# A nanobody meets Exodeoxyribonuclease III

A phenylalanine stands on a helix of Exodeoxyribonuclease III, a DNA repair enzyme from Betaproteobacteria. All three binding loops of our starting nanobody, CDR1 to CDR3, reach its aromatic ring. Every structure and binding effect here is inferred by computation, not observed in an experiment.

Target: MKIATWNVNSIKVRLEHLIKWMDLARIDAVVLQETKTVDELFPLAELQAAGFDAVFLGQKTYNGVALVTRKNTIRSVSDVVYNIPGYPDEQKRMIAADIKHVSGTKLRFAGVYVPNGTELGSNRYLYKLDWMSALTTWVREQLQSKTPLVLAGDFNVAPTDADVWDPEAWKGNLLVSPPEREAFERLIKAGLVDTWSLGLHAPETYSWWDYRQAGFEKNHGLRIDHVLASFDIAERIGEVTIDTVPRAWEKPSDHAPVVVVID

Starting nanobody: QVQLQESGGGLVQPGGSLRLSCAASGSTSIIIRNGWYRQAPGKQRELVAAIPIKDRTRYADSVKGRFTISRDNAKNTVYLQMNSLKPEDTAVYYCTAHAFGEVHPYWGQGTQVTVSS

Predicted starting complex, target first:
Amino acid sequence: MKIATWNVNSIKVRLEHLIKWMDLARIDAVVLQETKTVDELFPLAELQAAGFDAVFLGQKTYNGVALVTRKNTIRSVSDVVYNIPGYPDEQKRMIAADIKHVSGTKLRFAGVYVPNGTELGSNRYLYKLDWMSALTTWVREQLQSKTPLVLAGDFNVAPTDADVWDPEAWKGNLLVSPPEREAFERLIKAGLVDTWSLGLHAPETYSWWDYRQAGFEKNHGLRIDHVLASFDIAERIGEVTIDTVPRAWEKPSDHAPVVVVID
Amino acid sequence: QVQLQESGGGLVQPGGSLRLSCAASGSTSIIIRNGWYRQAPGKQRELVAAIPIKDRTRYADSVKGRFTISRDNAKNTVYLQMNSLKPEDTAVYYCTAHAFGEVHPYWGQGTQVTVSS
């Protein structure tokens, strides 16, 4: 079973990339961020014609999340959750569902688009921290279930200095500030494994590069897209990768997908 | 809190063998991954071998077929068997342990391996 997360930076713009990539990489299920479309305009028919199904939660211009599944390998999608329960929010930032693979594997797959925060100390930064706190409360509740949890997405946090191309220059900045890293650490301490820690990785491996100043070509990146897993599913993780193939395509997303193989 | 202590380093001739040990103490935390890194003079620290929860061992291409990582859970010890050693394997070798619920791994102090005629 192959699952992934990908900030597509508009599903309408990246629809062809998504379909091509899911077939090339043999992806069974992916959570998407920055779909940037209202639900009425989500390209469900095109995805279904390509052999996929989807649940989605979107809005005009900004944000939006989706779960896209391969119909012939994901047997069911049920118990769909839209945004964080108990945390009213107009911004569309979380979707979760129970998925069952043809192998018999069942898990709760949650996709998140954590607020960027914009500027240290701003109202949007405080919203980010509050949102992450609400997410952590929800995660603690989910971890009481017998169903394994996978929480994946664009977290807008580089957890360690190894996840930053120039950690000295970035010190104390947005995405790496102590309050943001502490919020991520509390999420891990609640009972999740950062699946990246389970693999062998070359140094300087990242998931996001600014479009400007040749960031991708220079590898001036951050690792801000993560797949976190409950302990019971972490024991079954065979491989964790960041697939940079679609980042090198024409008119790419600024993010690369993160892929996890579950045995 | 986990404490890691490496042993078994030393001087060896090319083609020789060494067995490194990494003893863990001071924690009841579940360890989700053990690893060995090495750092040669003037080079970046590189991952050599890893053994995660299910003993799915992984190796850097430069050591595959020559090095073997193993774990003895009864002794809380991780091993690196190094065979057919080359001068290029000369480095300080560090063991690591990644605990469940933690973002940062624990590191040992390192043990020197020198492969020289």

Numbering runs sequentially along each chain, with no antibody scheme. The ring belongs to the target's Phe231, which forms a hydrophobic patch with Val193, Leu198 and Leu200. Each mutant is compared with the baseline, the best design so far. All swaps are in the nanobody.

## Arginine 33 to leucine, phenylalanine 100 to methionine

This mutant, altered in CDR1 and CDR3, is predicted to bind worse. Arg33 hydrogen-bonds to the target backbone at Ser197 and Gly199, which a leucine side chain cannot do. Met100 keeps the phenylalanine's contacts with the target's Gly191 and Phe231 but loses Val193. Either loss could matter, and both swaps are dropped.

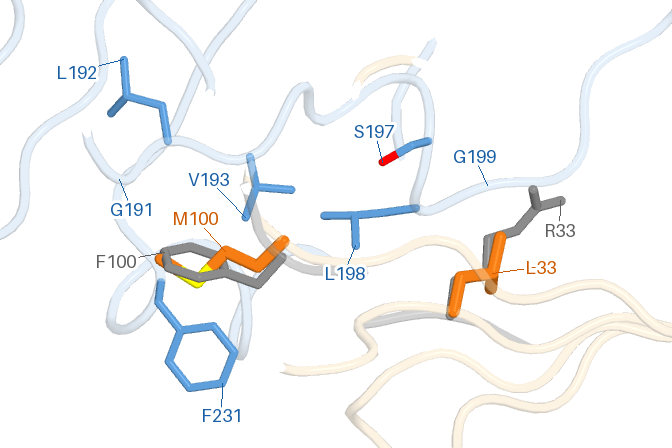
Arginine 33 to leucine and phenylalanine 100 to methionine near the target's Val193, Ser197, Gly199 and Phe231, with old side chains gray, new ones orange and target residues blue. The close-ups each come from a single predicted structure, whose polar contacts are dashed; only those that persist from model to model count as bonds in the text.

## Lysine 54 to tyrosine

Predicted binding weakens with this CDR2 swap. Lys54 rests against the target's Glu235, whereas Tyr54 meets Asp89, Arg124 and Tyr127 in a different pose. The whole nanobody has moved, so its new contacts say little about the original site. Lysine stays.

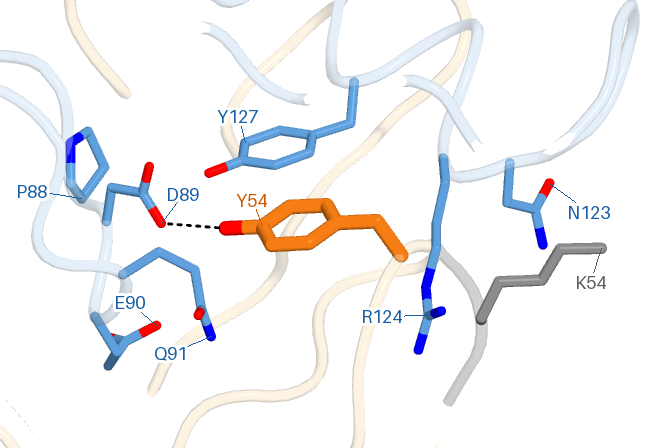
Lysine 54 to tyrosine by the target's Asp89, Arg124 and Tyr127, with the old binder laid onto the new pose.

## Isoleucine 32 to tryptophan, glycine 101 to aspartate

The pair is predicted to bind far worse and is discarded. In the baseline, CDR1's Ile32 nestles against the target's Val193, Leu198 and Phe231, while CDR3's Gly101 skims Ile188, Lys189 and Leu192. The mutant has no reliable pose. Tryptophan may be too bulky, or aspartate may disturb a loop that needs glycine's flexibility.

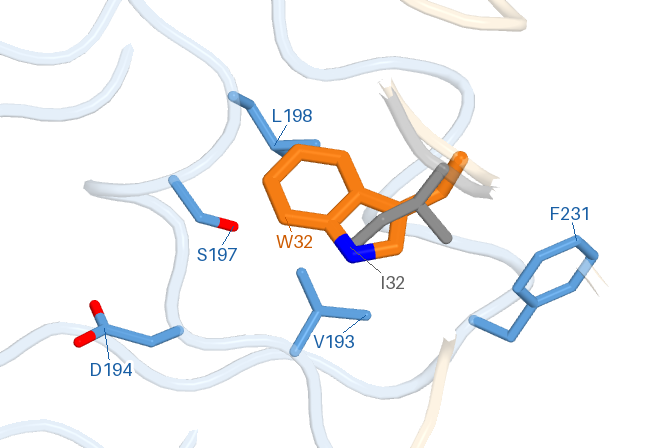
Isoleucine 32 to tryptophan near the target's Val193, Leu198 and Phe231, with the mutant laid onto the earlier pose.

## Arginine 56 to leucine, histidine 104 to serine

Here, predicted binding falls sharply. CDR2 loses the salt bridge from Arg56 to the target's Asp263, and the shorter Ser104 in CDR3 hardly reaches the target's Thr160. The nanobody's Arg33 and Val103 also lose contacts. The damage cannot be assigned to one swap, and neither is kept.

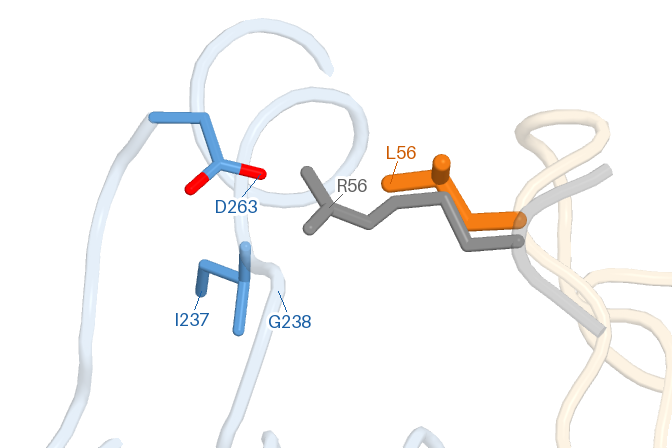
Arginine 56 to leucine beside the target's Ile237, Gly238 and Asp263.

## Tyrosine 59 to histidine

This CDR2 mutant is predicted to bind about as well as the baseline. Both rings only graze the target's Leu200, so little seems to be at stake. Tyrosine remains.

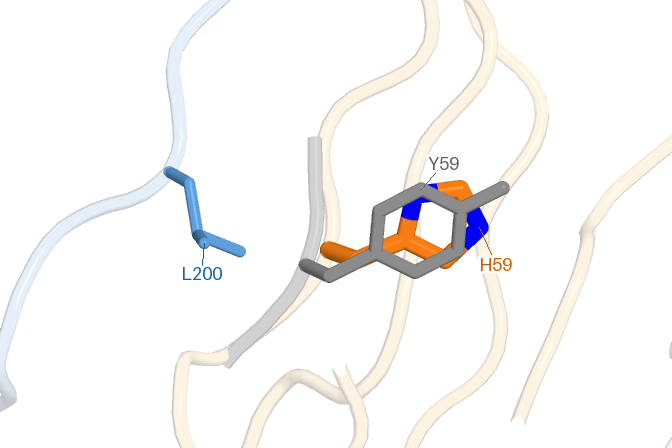
Tyrosine 59 to histidine near the target's Leu200.

## Arginine 58 to methionine

With this CDR2 swap, the nanobody is predicted to bind better. Arg58 leans on the target's Leu200, and Met58 covers Gly199 as well. A flexible, uncharged chain plausibly suits this greasy surface better than a charged one. Nearby, the nanobody's Lys54 leaves Glu235 for a salt bridge with Asp263, and Arg33 stops touching Leu198. Met58 joins the baseline.

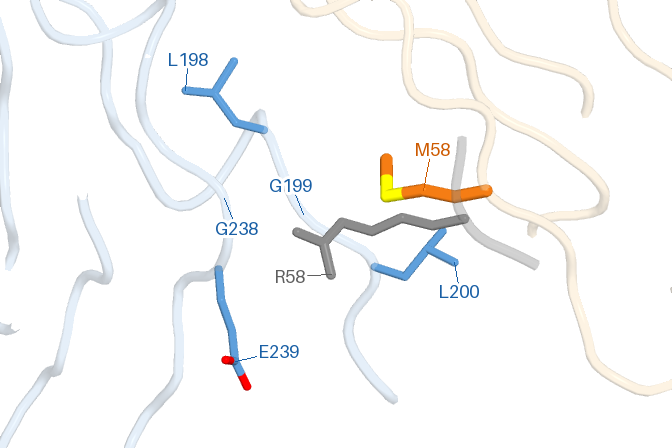
Arginine 58 to methionine beside the target's Leu198, Gly199 and Leu200.

## Lysine 54 to arginine, valine 103 to phenylalanine

Together, these swaps are predicted to bind worse. Arg54 keeps the Asp263 salt bridge and adds a hydrogen bond to the target backbone at Glu235. In CDR3, Phe103 retains valine's partners, the target's Phe184, Glu185 and Ile188, and spreads onto Pro159 and Thr160. The nanobody's His104 loses Thr160, which suggests crowding. The baseline stands.

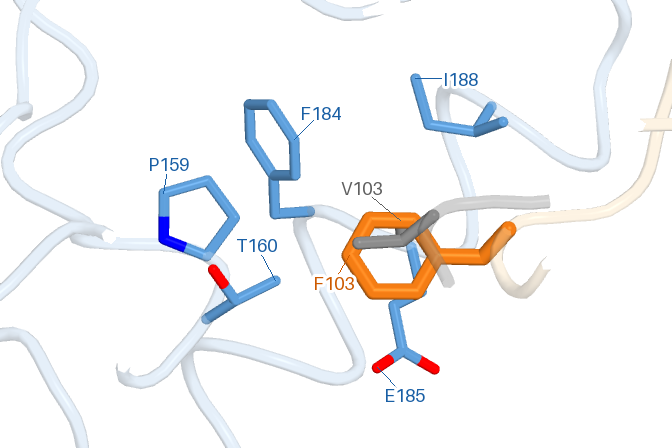
Valine 103 to phenylalanine among the target's Pro159, Thr160, Phe184, Glu185 and Ile188.

## Histidine 104 to leucine

Predicted binding is essentially unchanged. Leucine lies against the target's Thr160 as histidine does, so this contact apparently needs no ring. His104 is retained.

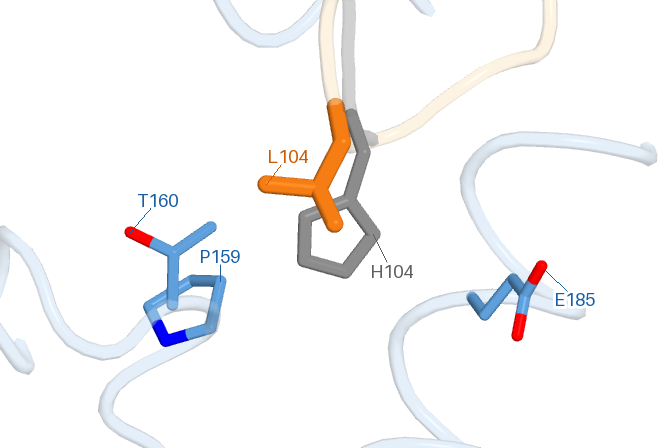
Histidine 104 to leucine near the target's Pro159, Thr160 and Glu185.

## Histidine 98 to leucine

This CDR3 mutant is predicted to bind better. Its own contacts don't explain why, since both side chains merely brush the target's Ser197 at this stage. Elsewhere, the nanobody's Pro52 and Ile53 settle onto Leu198, and its Glu102 forms a salt bridge with Lys189. Leucine may help by repositioning the loops, and it is carried forward.

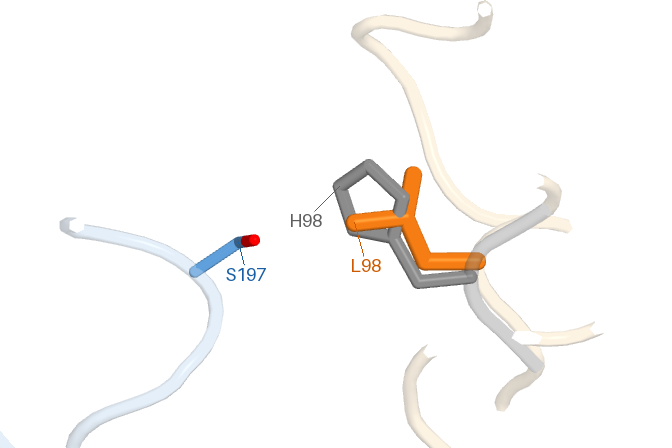
Histidine 98 to leucine near the target's Ser197.

## Proline 52 to serine

Serine in this CDR2 spot makes little difference to predicted binding. It trades proline's packing against the target's Leu198 for a hydrogen bond to that residue's backbone, apparently an even exchange. The baseline keeps proline.

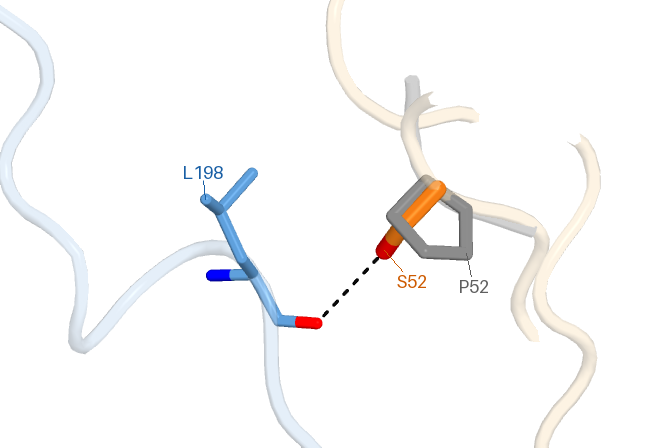
Proline 52 to serine beside the target's Leu198.

## Arginine 56 to alanine

The mutant is predicted to bind about equally well. In the current baseline, Arg56 hydrogen-bonds to the target backbone at Gly238. Alanine makes no lasting contact, and the nanobody's Ile53 slips off Leu198. Arg56 stays, though its bond seems dispensable here.

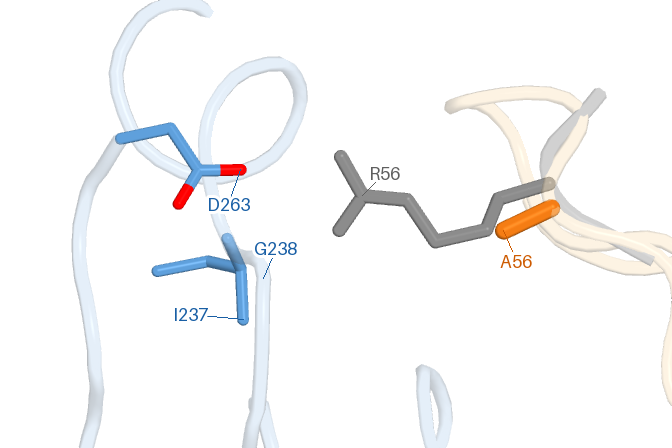
Arginine 56 to alanine near the target's Ile237, Gly238 and Asp263.

## Lysine 54 to arginine

On its own, this swap leaves predicted binding level. Lys54 is by now back against the target's Glu235. Arginine keeps that contact and adds a salt bridge to Asp263, while the nanobody's Pro52 loses Leu198. Either positive side chain seems to suit this acidic edge, and lysine remains.

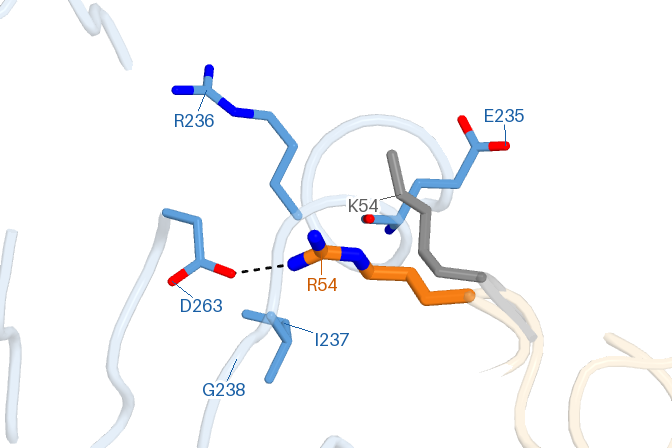
Lysine 54 to arginine by the target's Glu235 and Asp263.

## Arginine 56 to tyrosine, valine 103 to tyrosine

This double mutant is predicted to bind worse and is set aside. Tyr56 gives up the hydrogen bond to the target's Gly238. Tyr103 reaches Pro159 and Thr160 and hydrogen-bonds to Asp194, but His104 again loses Thr160. The Glu102 salt bridge and Ile53's contact with Leu198 also vanish. A ring at 103 may be too large, although neither aromatic is tested alone.

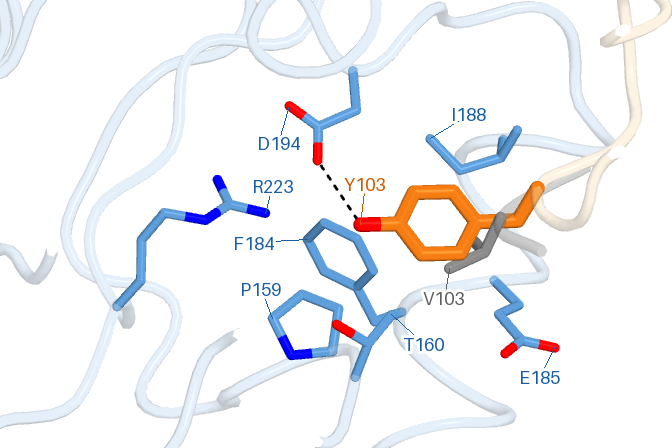
Valine 103 to tyrosine among the target's Thr160, Phe184, Glu185, Ile188 and Asp194.

## Proline 52 to valine, isoleucine 53 to leucine

These neighboring CDR2 swaps improve predicted binding. Val52 keeps proline's contact with the target's Leu198, while Leu53 adds Phe231 to isoleucine's partners, Leu198, Ala234 and Glu235. The nanobody's Lys54 gains a salt bridge with Glu235, and Arg56 a hydrogen bond to Leu198's backbone. The loop probably fits the patch more closely. The swaps share the credit, and both are kept.

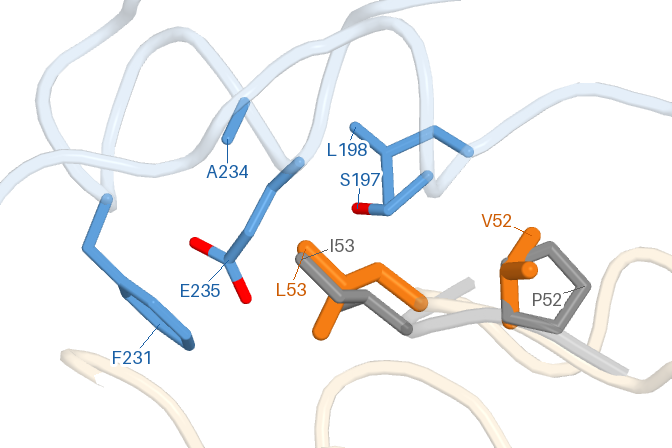
Proline 52 to valine and isoleucine 53 to leucine against the target's Leu198, Phe231, Ala234 and Glu235.

## The resulting nanobody

The best design carries Val52, Leu53, Met58 and Leu98. It is predicted to bind far better than the start, with a confidently modelled interface.

Final nanobody: QVQLQESGGGLVQPGGSLRLSCAASGSTSIIIRNGWYRQAPGKQRELVAAIVLKDRTMYADSVKGRFTISRDNAKNTVYLQMNSLKPEDTAVYYCTALAFGEVHPYWGQGTQVTVSS

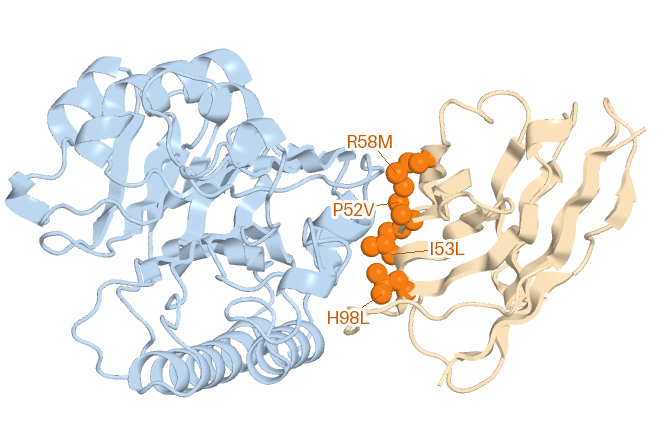
The final complex, with the target pale blue, the binder pale orange and side chains that differ from the start as orange spheres.

## What this target wants

The predictions favor hydrophobic cover for the central patch. The nanobody's Ile30, Leu53 and Phe100 surround the target's Phe231, Ile32 meets Val193, and Val52, Met58 and the framework's Leu47 cover the stretch from Leu198 to Leu200. Leucine is preferred over histidine at 98, probably for indirect reasons.

Around that core, they favor keeping Arg33 for its backbone hydrogen bonds, a positive side chain at 54 near the target's Glu235, and compact Val103 against Phe184 and Ile188. Position 59 tolerates histidine, 104 accepts leucine, and 56 can shrink to alanine in a later baseline.

Avoid tyrosine at 54. Be wary of aromatics at 103, tryptophan at 32 with aspartate at 101, leucine at 56 with serine at 104, and replacing Arg33 and Phe100 together, though all of these warnings come from paired swaps. Extra contacts alone do not guarantee better predicted binding.